Tuning an antibody against the toxin RelE

RelE is a bacterial toxin that halts translation by cutting messenger RNA.

Target sequence: MSYSLQFHALALKEWKKLDASIREQFKKKLAERLQQPRVPSSALSGMRDCYKIKLRSIGYRLVYKVNDDILFVTVISIGKRERLEAYRQALRRMPSEE

Starting antibody, heavy and light variable domains: VH: QVQLQESGPGLVKPSETLSLTCTVSGFSVSRSSWHWVRQAPGKGLEWLGVIYRSGSTNYNTPFTSRLTISVDTSKNQFSLKLSSVTAADTAVYYCARASGTILDHWGQGTLVTVSS VL: EIVLTQSPDFQSVTPKEKVTITCRASQSVVFSLHWYQQKPDQSPKLLIKHAKQLLSGIPSRFSGSGSGTDFTLTINSLEAEDAATYYCQQAITALATFGQGTKLEIK

Backbone model:
């Protein structure tokens, strides 16, 4: 059973601003992750159910959240590696758990 | 085997509230998200809204002031209320279960006619 | 709001022919695009999820392709039972939308 892809509205804006080659690389990795999105080596400490995808050669990060109960993978933020930009934006965009 | 069945009045007067119930069998209503979709005679599908496991809802923009979707876990049902109806609300109403963003199980649909 | 525009609205088709239906999104939906079949007097039925993933039990003559804004549904050798209206649907954000539908009829 594969997960459905969804985007936080601000992450979709970030996606639109990416160069086409960066979008293609992220699309391929997202399609792979939808098969089994919980990847231990990509888990983000301090961010429950969140994982990262890195494009190491060009310094981009994508953060997504997994909901196993309704089978969503939601892209929360996309940004450059510098200054933890994607991680900082993802924390700002996470809804209160409680 | 998941089954969904819509029920409710087939005729509703203008300005009143359309109220429908979807009875779910073979699956717990508390374990998924649930959608309402309608189809006016001879027209296409129109997404109305969703209720998630958390109780949060999202409604299609034209319906935000008139639509309420709710769940009754004790009866394994979810429901739709659409207030202030007009003839434009005449349609077949479908309930559906979502798996992620896809609607993988649909009820048979129930026609609701809005007429004096 | 993301608008999905299908083409054509209606097509009269001959059995055994290849049929292609398109869906164009007003904004990128990446690959979060799904196809439904609705036969006369029936509920919609999911055919394809995520642009190209065929559901179990759906005949292999159906296929899907595309990403971003341009998507296609192909029926490689049409059968009489494929006479139906076909809808694309997206839900890349919280609000879902359907295309207006493409009706196929047999000549």
């Amino acid at each position: 059973m594969s997960y459905s892809l969804q985007f936080h509205a601000l992450a979709l804006k970030e996606w639109k601003k990416l160069d086409a080659s960066i979008r293609e690389q992220f699309k391929k990795k997202l399609a792979e992750r939808l098969q089994q999105p919980r990847v231990p080596s990509s888990a983000l400490s301090g961010m429950r159910d969140c994982y990262k995808i890195k494009l190491r050669s060009i310094g981009y990060r994508l953060v997504y959240k997994v909901n196993d109960d309704i089978l969503f993978v939601t892209v929360i933020s996309i940004g450059k590696r510098e200054r933890l930009e994607a991680y900082r934006q993802a924390l700002r965009r996470m809804p209160s758990e409680e | 085997q998941v089954q969904l069945q819509e029920s409710g009045p087939g005729l509703v007067k203008p300005s009143e509230t359309l109220s429908l119930t979807c009875t779910v069998s073979g699956f717990s209503v508390s374990r998924s998200s649930w959608h309402w979709v309608r189809q006016a005679p001879g027209k296409g599908l129109e997404w109305l809204g969703v209720i998630y496991r958390s109780g949060s809802t999202n409604y299609n923009t034209p319906f935000t002031s008139r639509l309420t979707i709710s769940v009754d876990t004790s009866k394994n049902q979810f429901s739709l209320k659409l207030s202030s109806v007009t003839a434009a609300d005449t349609a077949v109403y479908y309930c559906a279960r979502a798996s992620g963003t896809i609607l993988d199980h649909w009820g048979q649909g129930t026609l609701v006619t809005v007429s004096s | 709001e993301i608008v999905l525009t299908q083409s054509p609205d209606f097509q009269s088709v001959t059995p055994k022919e290849k049929v292609t239906i398109t869906c164009r999104a007003s904004q990128s939906v990446v690959f979060s695009l799904h196809w439904y079949q609705q036969k006369p007097d029936q509920s919609p039925k999911l055919l394809i999820k995520h642009a190209k993933q065929l559901l179990s039990g759906i005949p292999s003559r159906f296929s899907g392709s595309g990403s971003g804004t341009d998507f296609t549904l192909t029926i490689n050798s049409l059968e009489a039972e494929d006479a139906a209206t076909y809808y694309c649907q997206q839900a890349i954000t919280a609000l879902a939308t359907f295309g207006q539908g493409t009706k196929l009829e047999i000549k």

The site on RelE combines strand residues S4 to F7, L71 and F72, the loops M1 to Y3 and D68 to I70, and helical residues including W15, K27 and L34. Antibody residues are marked heavy or light and numbered sequentially along each chain; unmarked residues are RelE's. All structures and outcomes here are a model's predictions, plausible but untested by experiment. Each mutant builds on the best design so far, called the reference.

1. Problem: Light S28 grazes L12 and W15. Does S to K at light position 28 help, hurt or do nothing? Solution: It is predicted to hurt badly, so the reference stays. No reliable pose emerges, leaving no contacts to explain why.

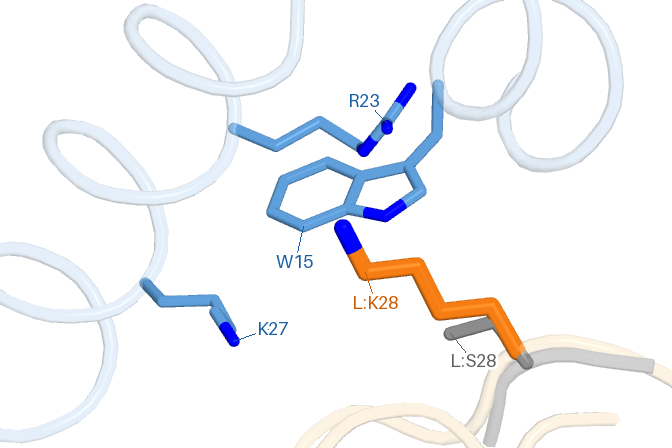
S to K at light 28, overlaid on the reference pose near W15, R23 and K27, with the old side chain gray, the new orange and RelE blue. Dashes in these pictures mark polar contacts in a single prediction; the text counts only contacts that most of the models share.

2. Problem: Heavy R53 salt-bridges D69 and touches I70, while light F31 rests on L5, L30, A31 and L34. Would R to A at heavy position 53 plus F to M at light position 31 hurt? Solution: No, predicted binding holds, and the reference stays. The alanine loses contact, while methionine meets L5, K27 and A31. The salt bridge seems dispensable, unless methionine compensates.

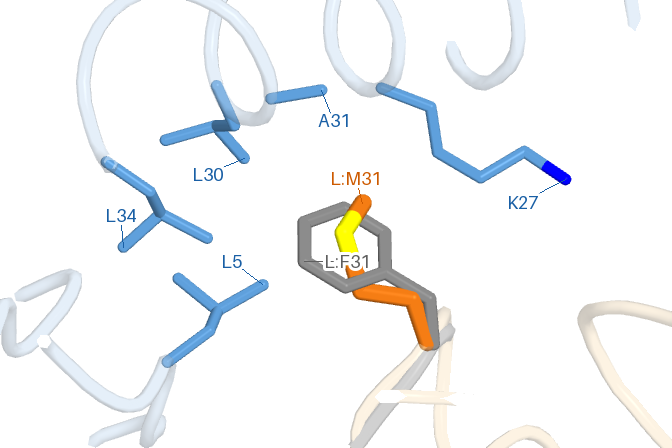
F to M at light 31, beside L5, K27, L30, A31 and L34.

3. Problem: Heavy A98 makes no lasting contact. Would A to G at heavy position 98 outcompete the reference? Solution: Yes, it is predicted to, and becomes the reference. Glycine brushes M1 and L71. Heavy F27 reaches M1, and heavy R53 and heavy S99 hydrogen-bond to the backbones of D68 and S2 respectively, though the D69 salt bridge and some S4 contacts go. Glycine's flexibility may let the loop resettle.

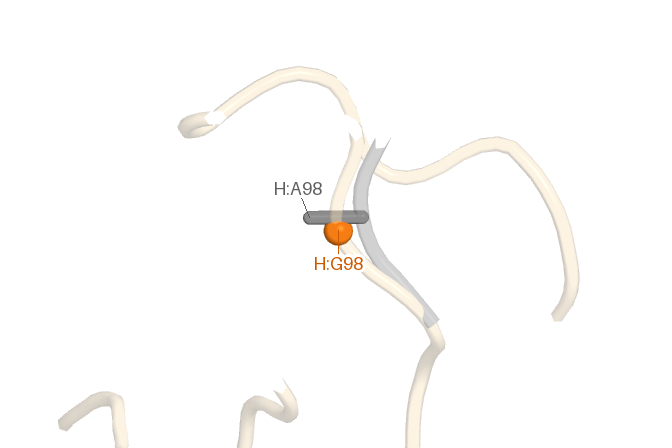
A to G at heavy 98, with the earlier antibody overlaid on the mutant's pose.

4. Problem: Light A94 just reaches F72. What would you expect from A to V at light position 94? Solution: A predicted improvement, which is carried forward. Valine sits against F72, and covering that ring probably outweighs lost contacts with S2, L34 and Q35.

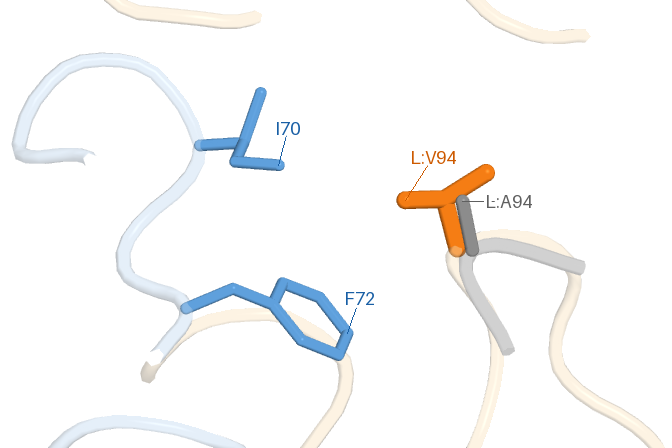
A to V at light 94, beside I70 and F72.

5. Problem: Heavy G98 skims L71, and light F31 lies against L5, W15, K27 and L30. How would you rate G to P at heavy position 98 with F to N at light position 31? Solution: The pair hurts severely in the model and is dropped. No dependable pose appears. Proline may constrain the loop, or polar asparagine may suit the greasy patch poorly.

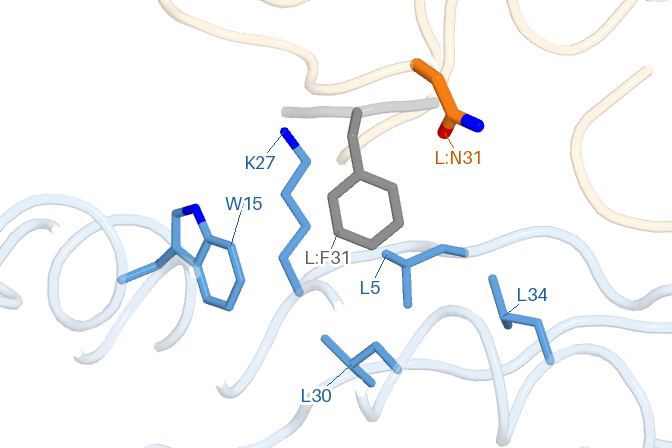
F to N at light 31, among L5, W15, K27, L30 and L34.

6. Problem: Heavy S54 hydrogen-bonds to D69 through both backbone and side chain. Is S to R at heavy position 54 likely to hurt? Solution: No, modelled binding is about the same, and the reference stands. Arginine keeps the backbone bond and leans on D69 without forming a salt bridge, apparently an even trade.

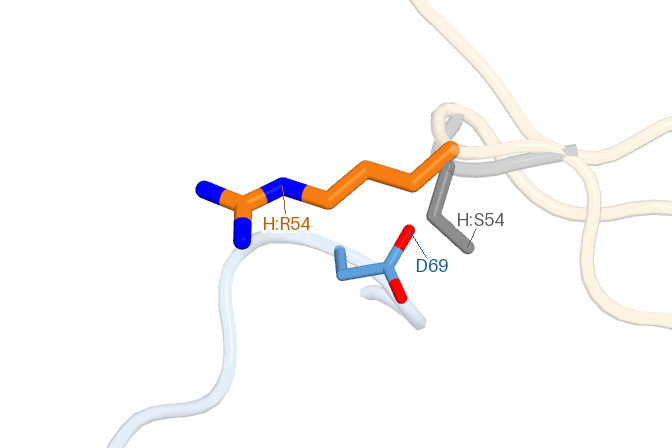
S to R at heavy 54, beside D69.

7. Problem: Heavy S54 hydrogen-bonds to D69, and light S32 to the backbone of L5. Would S to Y at heavy position 54 plus S to L at light position 32 beat the reference? Solution: No, it is predicted to lose heavily. Each new side chain touches the same partner, but those hydrogen bonds vanish, as do contacts with M1, L30 and L34. Packing seems a poor substitute here, though either mutation could be responsible.

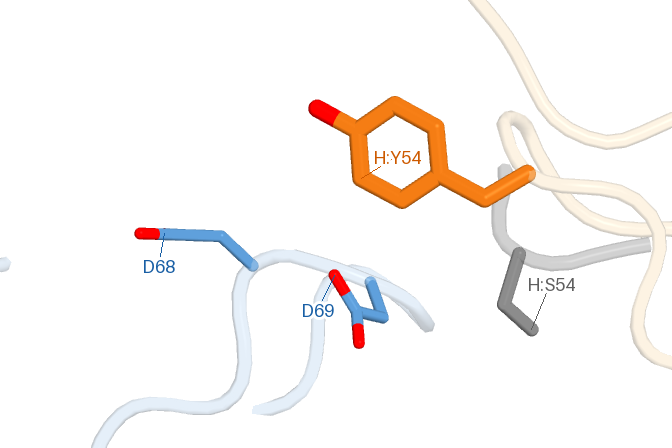
S to Y at heavy 54, beside D68 and D69.

8. Problem: Heavy R53 hydrogen-bonds to D68 and D69, while heavy S99 touches S2 and bonds to S4. What would R to S at heavy position 53 with S to I at heavy position 99 bring? Solution: Essentially no predicted change, so neither is kept. The pose shifts, with the new serine bonding to D69 and isoleucine meeting Y3 and L71. Fresh backbone bonds to D69 and I70 may offset those heavy S54 loses.

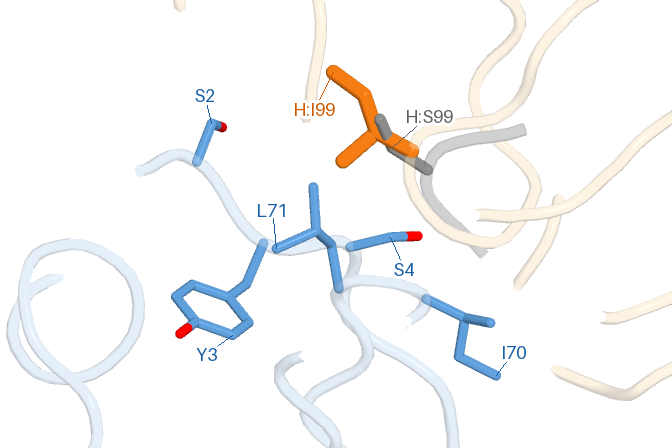
S to I at heavy 99, overlaid in the mutant's pose near S2, Y3, S4 and L71.

9. Problem: Light F31 nestles against L5, W15, K27 and L30. Is F to W at light position 31 helpful, harmful or neutral? Solution: Harmful, the model predicts, and the reference stays. Tryptophan touches the same residues, so the contacts don't explain the decline. Its larger ring may fit less comfortably.

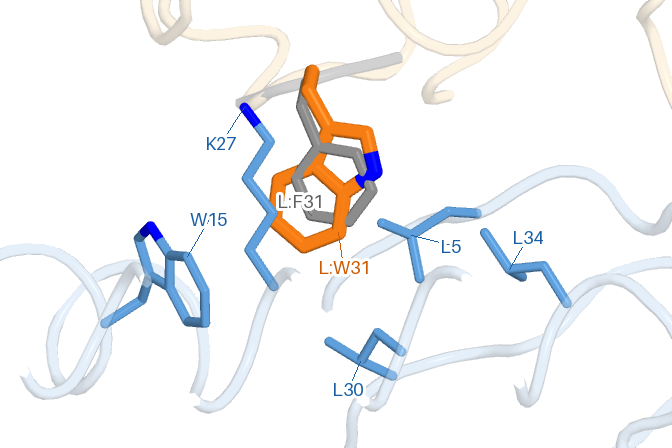
F to W at light 31, among L5, W15, K27, L30 and L34.

10. Problem: Light V30 rests on F7 and W15, and light T93 brushes Q6 and F72. Would V to I at light position 30 plus T to S at light position 93 weaken the interaction? Solution: Yes, predicted binding falls, and both are dropped. Isoleucine adds L12, serine keeps the faint contacts, and others form with K27 and L34. These gains leave the decline unexplained.

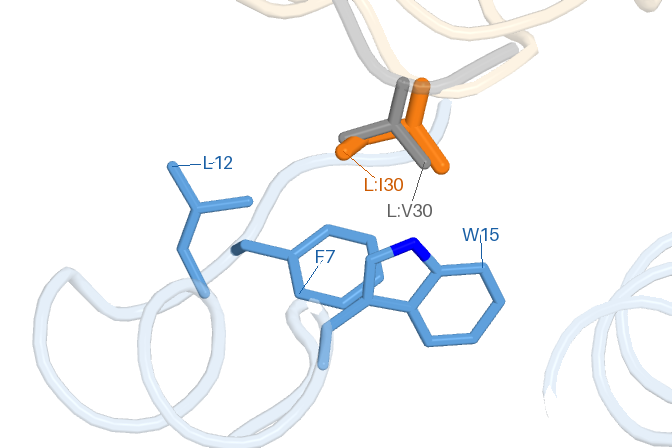
V to I at light 30, beside F7, L12 and W15.

11. Problem: Light F31 contacts L5, W15, K27 and L30, while light A91 grazes S4, L5 and F72. Would F to I at light position 31 with A to G at light position 91 outcompete the reference? Solution: Yes, in the model, and it becomes the reference. Isoleucine keeps L5 and K27, glycine grazes the same neighbours as before, and light S67 now touches and hydrogen-bonds to K27. Less bulk may let the light chain settle better, but neither mutation can be credited alone.

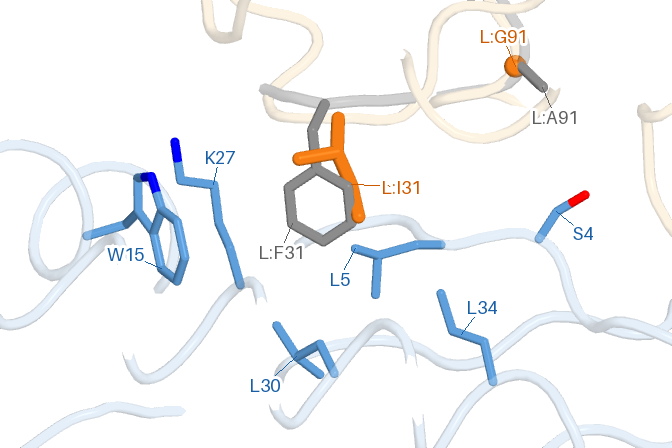
F to I at light 31 and A to G at light 91, near S4, L5, W15 and K27.

12. Problem: Heavy G100 lightly contacts S4, I70, L71 and F72. What would you anticipate from G to Y at heavy position 100? Solution: A steep predicted decline, so glycine stays. The model finds no convincing pose, perhaps because a ring cannot fit so near the strands.

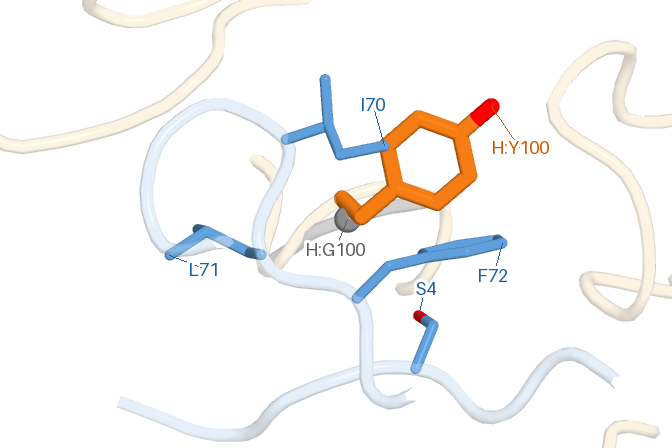
G to Y at heavy 100, beside S4, I70, L71 and F72.

13. Problem: Heavy S99 hydrogen-bonds to S2 and S4. How does S to L at heavy position 99 rate? Solution: Neutral by prediction, leaving the reference unchanged. Leucine keeps the backbone bond to S4 and rests on M1 and S2. That plausibly balances losing the S2 bond and heavy R97's contact with M1.

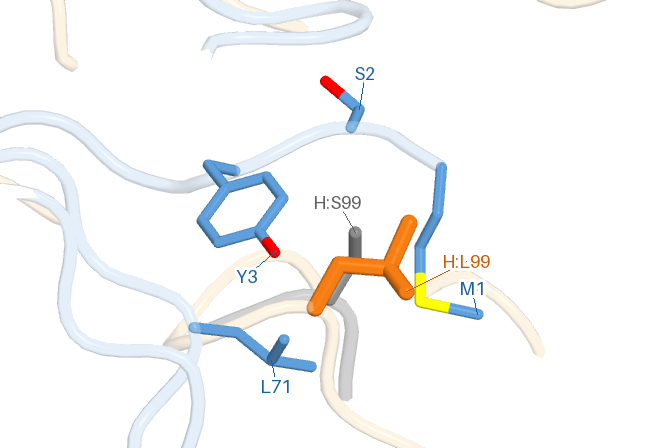
S to L at heavy 99, beside M1, S2, Y3 and L71.

14. Problem: Light S32 hydrogen-bonds to the backbone of L5. Is S to M at light position 32 likely to do harm? Solution: Yes, predicted binding drops sharply, so serine stays. No trustworthy pose results. Like leucine earlier, methionine adds bulk and removes the hydroxyl, suggesting this spot needs a small hydrogen-bonding residue.

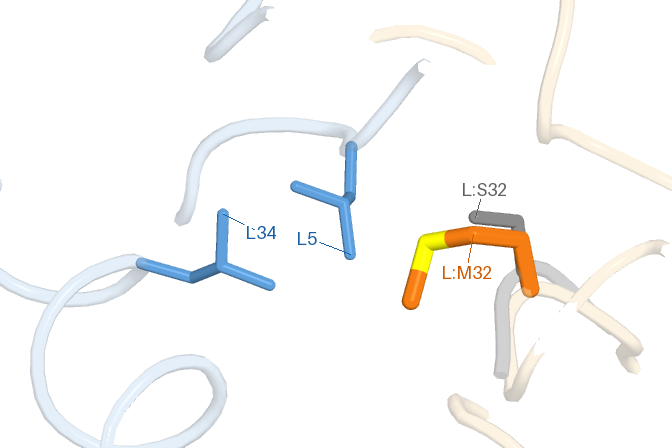
S to M at light 32, beside L5 and L34.

15. Problem: Heavy R53 hydrogen-bonds to D68 and D69, while heavy T101 bonds to S4 and touches F72. Could R to K at heavy position 53 plus T to K at heavy position 101 beat the reference? Solution: No, it is expected to lose by a wide margin. Heavy K53 salt-bridges D69 and heavy K101 keeps threonine's contacts. Despite gains elsewhere, heavy S54 loses D69 and light V94 loses F72. Either lysine might be displacing a neighbour.

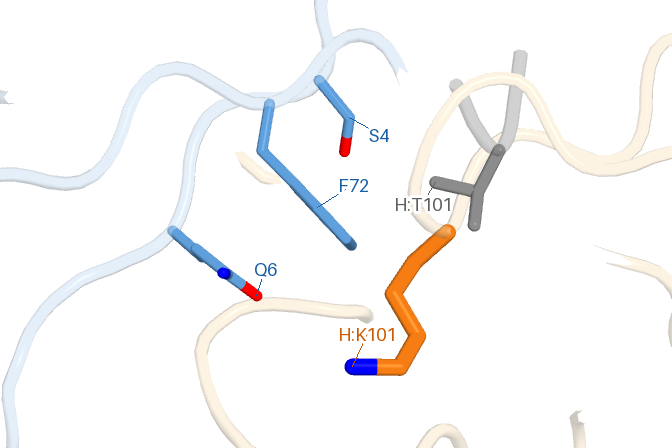
T to K at heavy 101, beside S4, Q6 and F72.

The best design is mutant 11, predicted to bind far better than the start. It carries A to G at heavy position 98, F to I at light position 31, A to G at light position 91 and A to V at light position 94.

Its sequence: VH: QVQLQESGPGLVKPSETLSLTCTVSGFSVSRSSWHWVRQAPGKGLEWLGVIYRSGSTNYNTPFTSRLTISVDTSKNQFSLKLSSVTAADTAVYYCARGSGTILDHWGQGTLVTVSS VL: EIVLTQSPDFQSVTPKEKVTITCRASQSVVISLHWYQQKPDQSPKLLIKHAKQLLSGIPSRFSGSGSGTDFTLTINSLEAEDAATYYCQQGITVLATFGQGTKLEIK

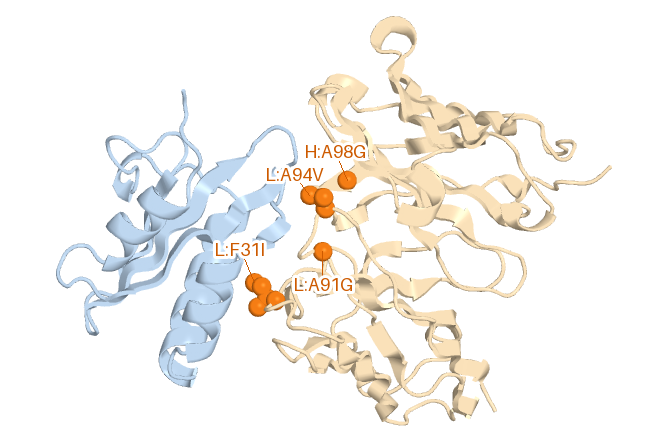
The final complex, with RelE pale blue, the antibody pale orange and side chains changed from the start as orange spheres.

So what does RelE want from a binder? The predictions favor hydrogen bonds along S2 to L5, supplied by heavy S99, heavy T101, light H50 and light S32, whose small polar side chain looks especially important. Around these they favor modest hydrophobic residues: light V94 on F72, light V30 on F7 and W15, and light I31 on L5 and K27, with light S67 also holding K27. Glycine suits heavy 98 and heavy 100, and works at light 91 alongside light I31.

Heavy 53 and heavy 54 engage the D69 loop but, like heavy 99, tolerate some substitutions, and a salt bridge there appears optional. The predictions argue against bulk at heavy 100 or light 32, tryptophan at light 31 and lysine at light 28. Proline at heavy 98, asparagine at light 31 and lysine at heavy 101 are also suspect, though each appears only alongside another mutation.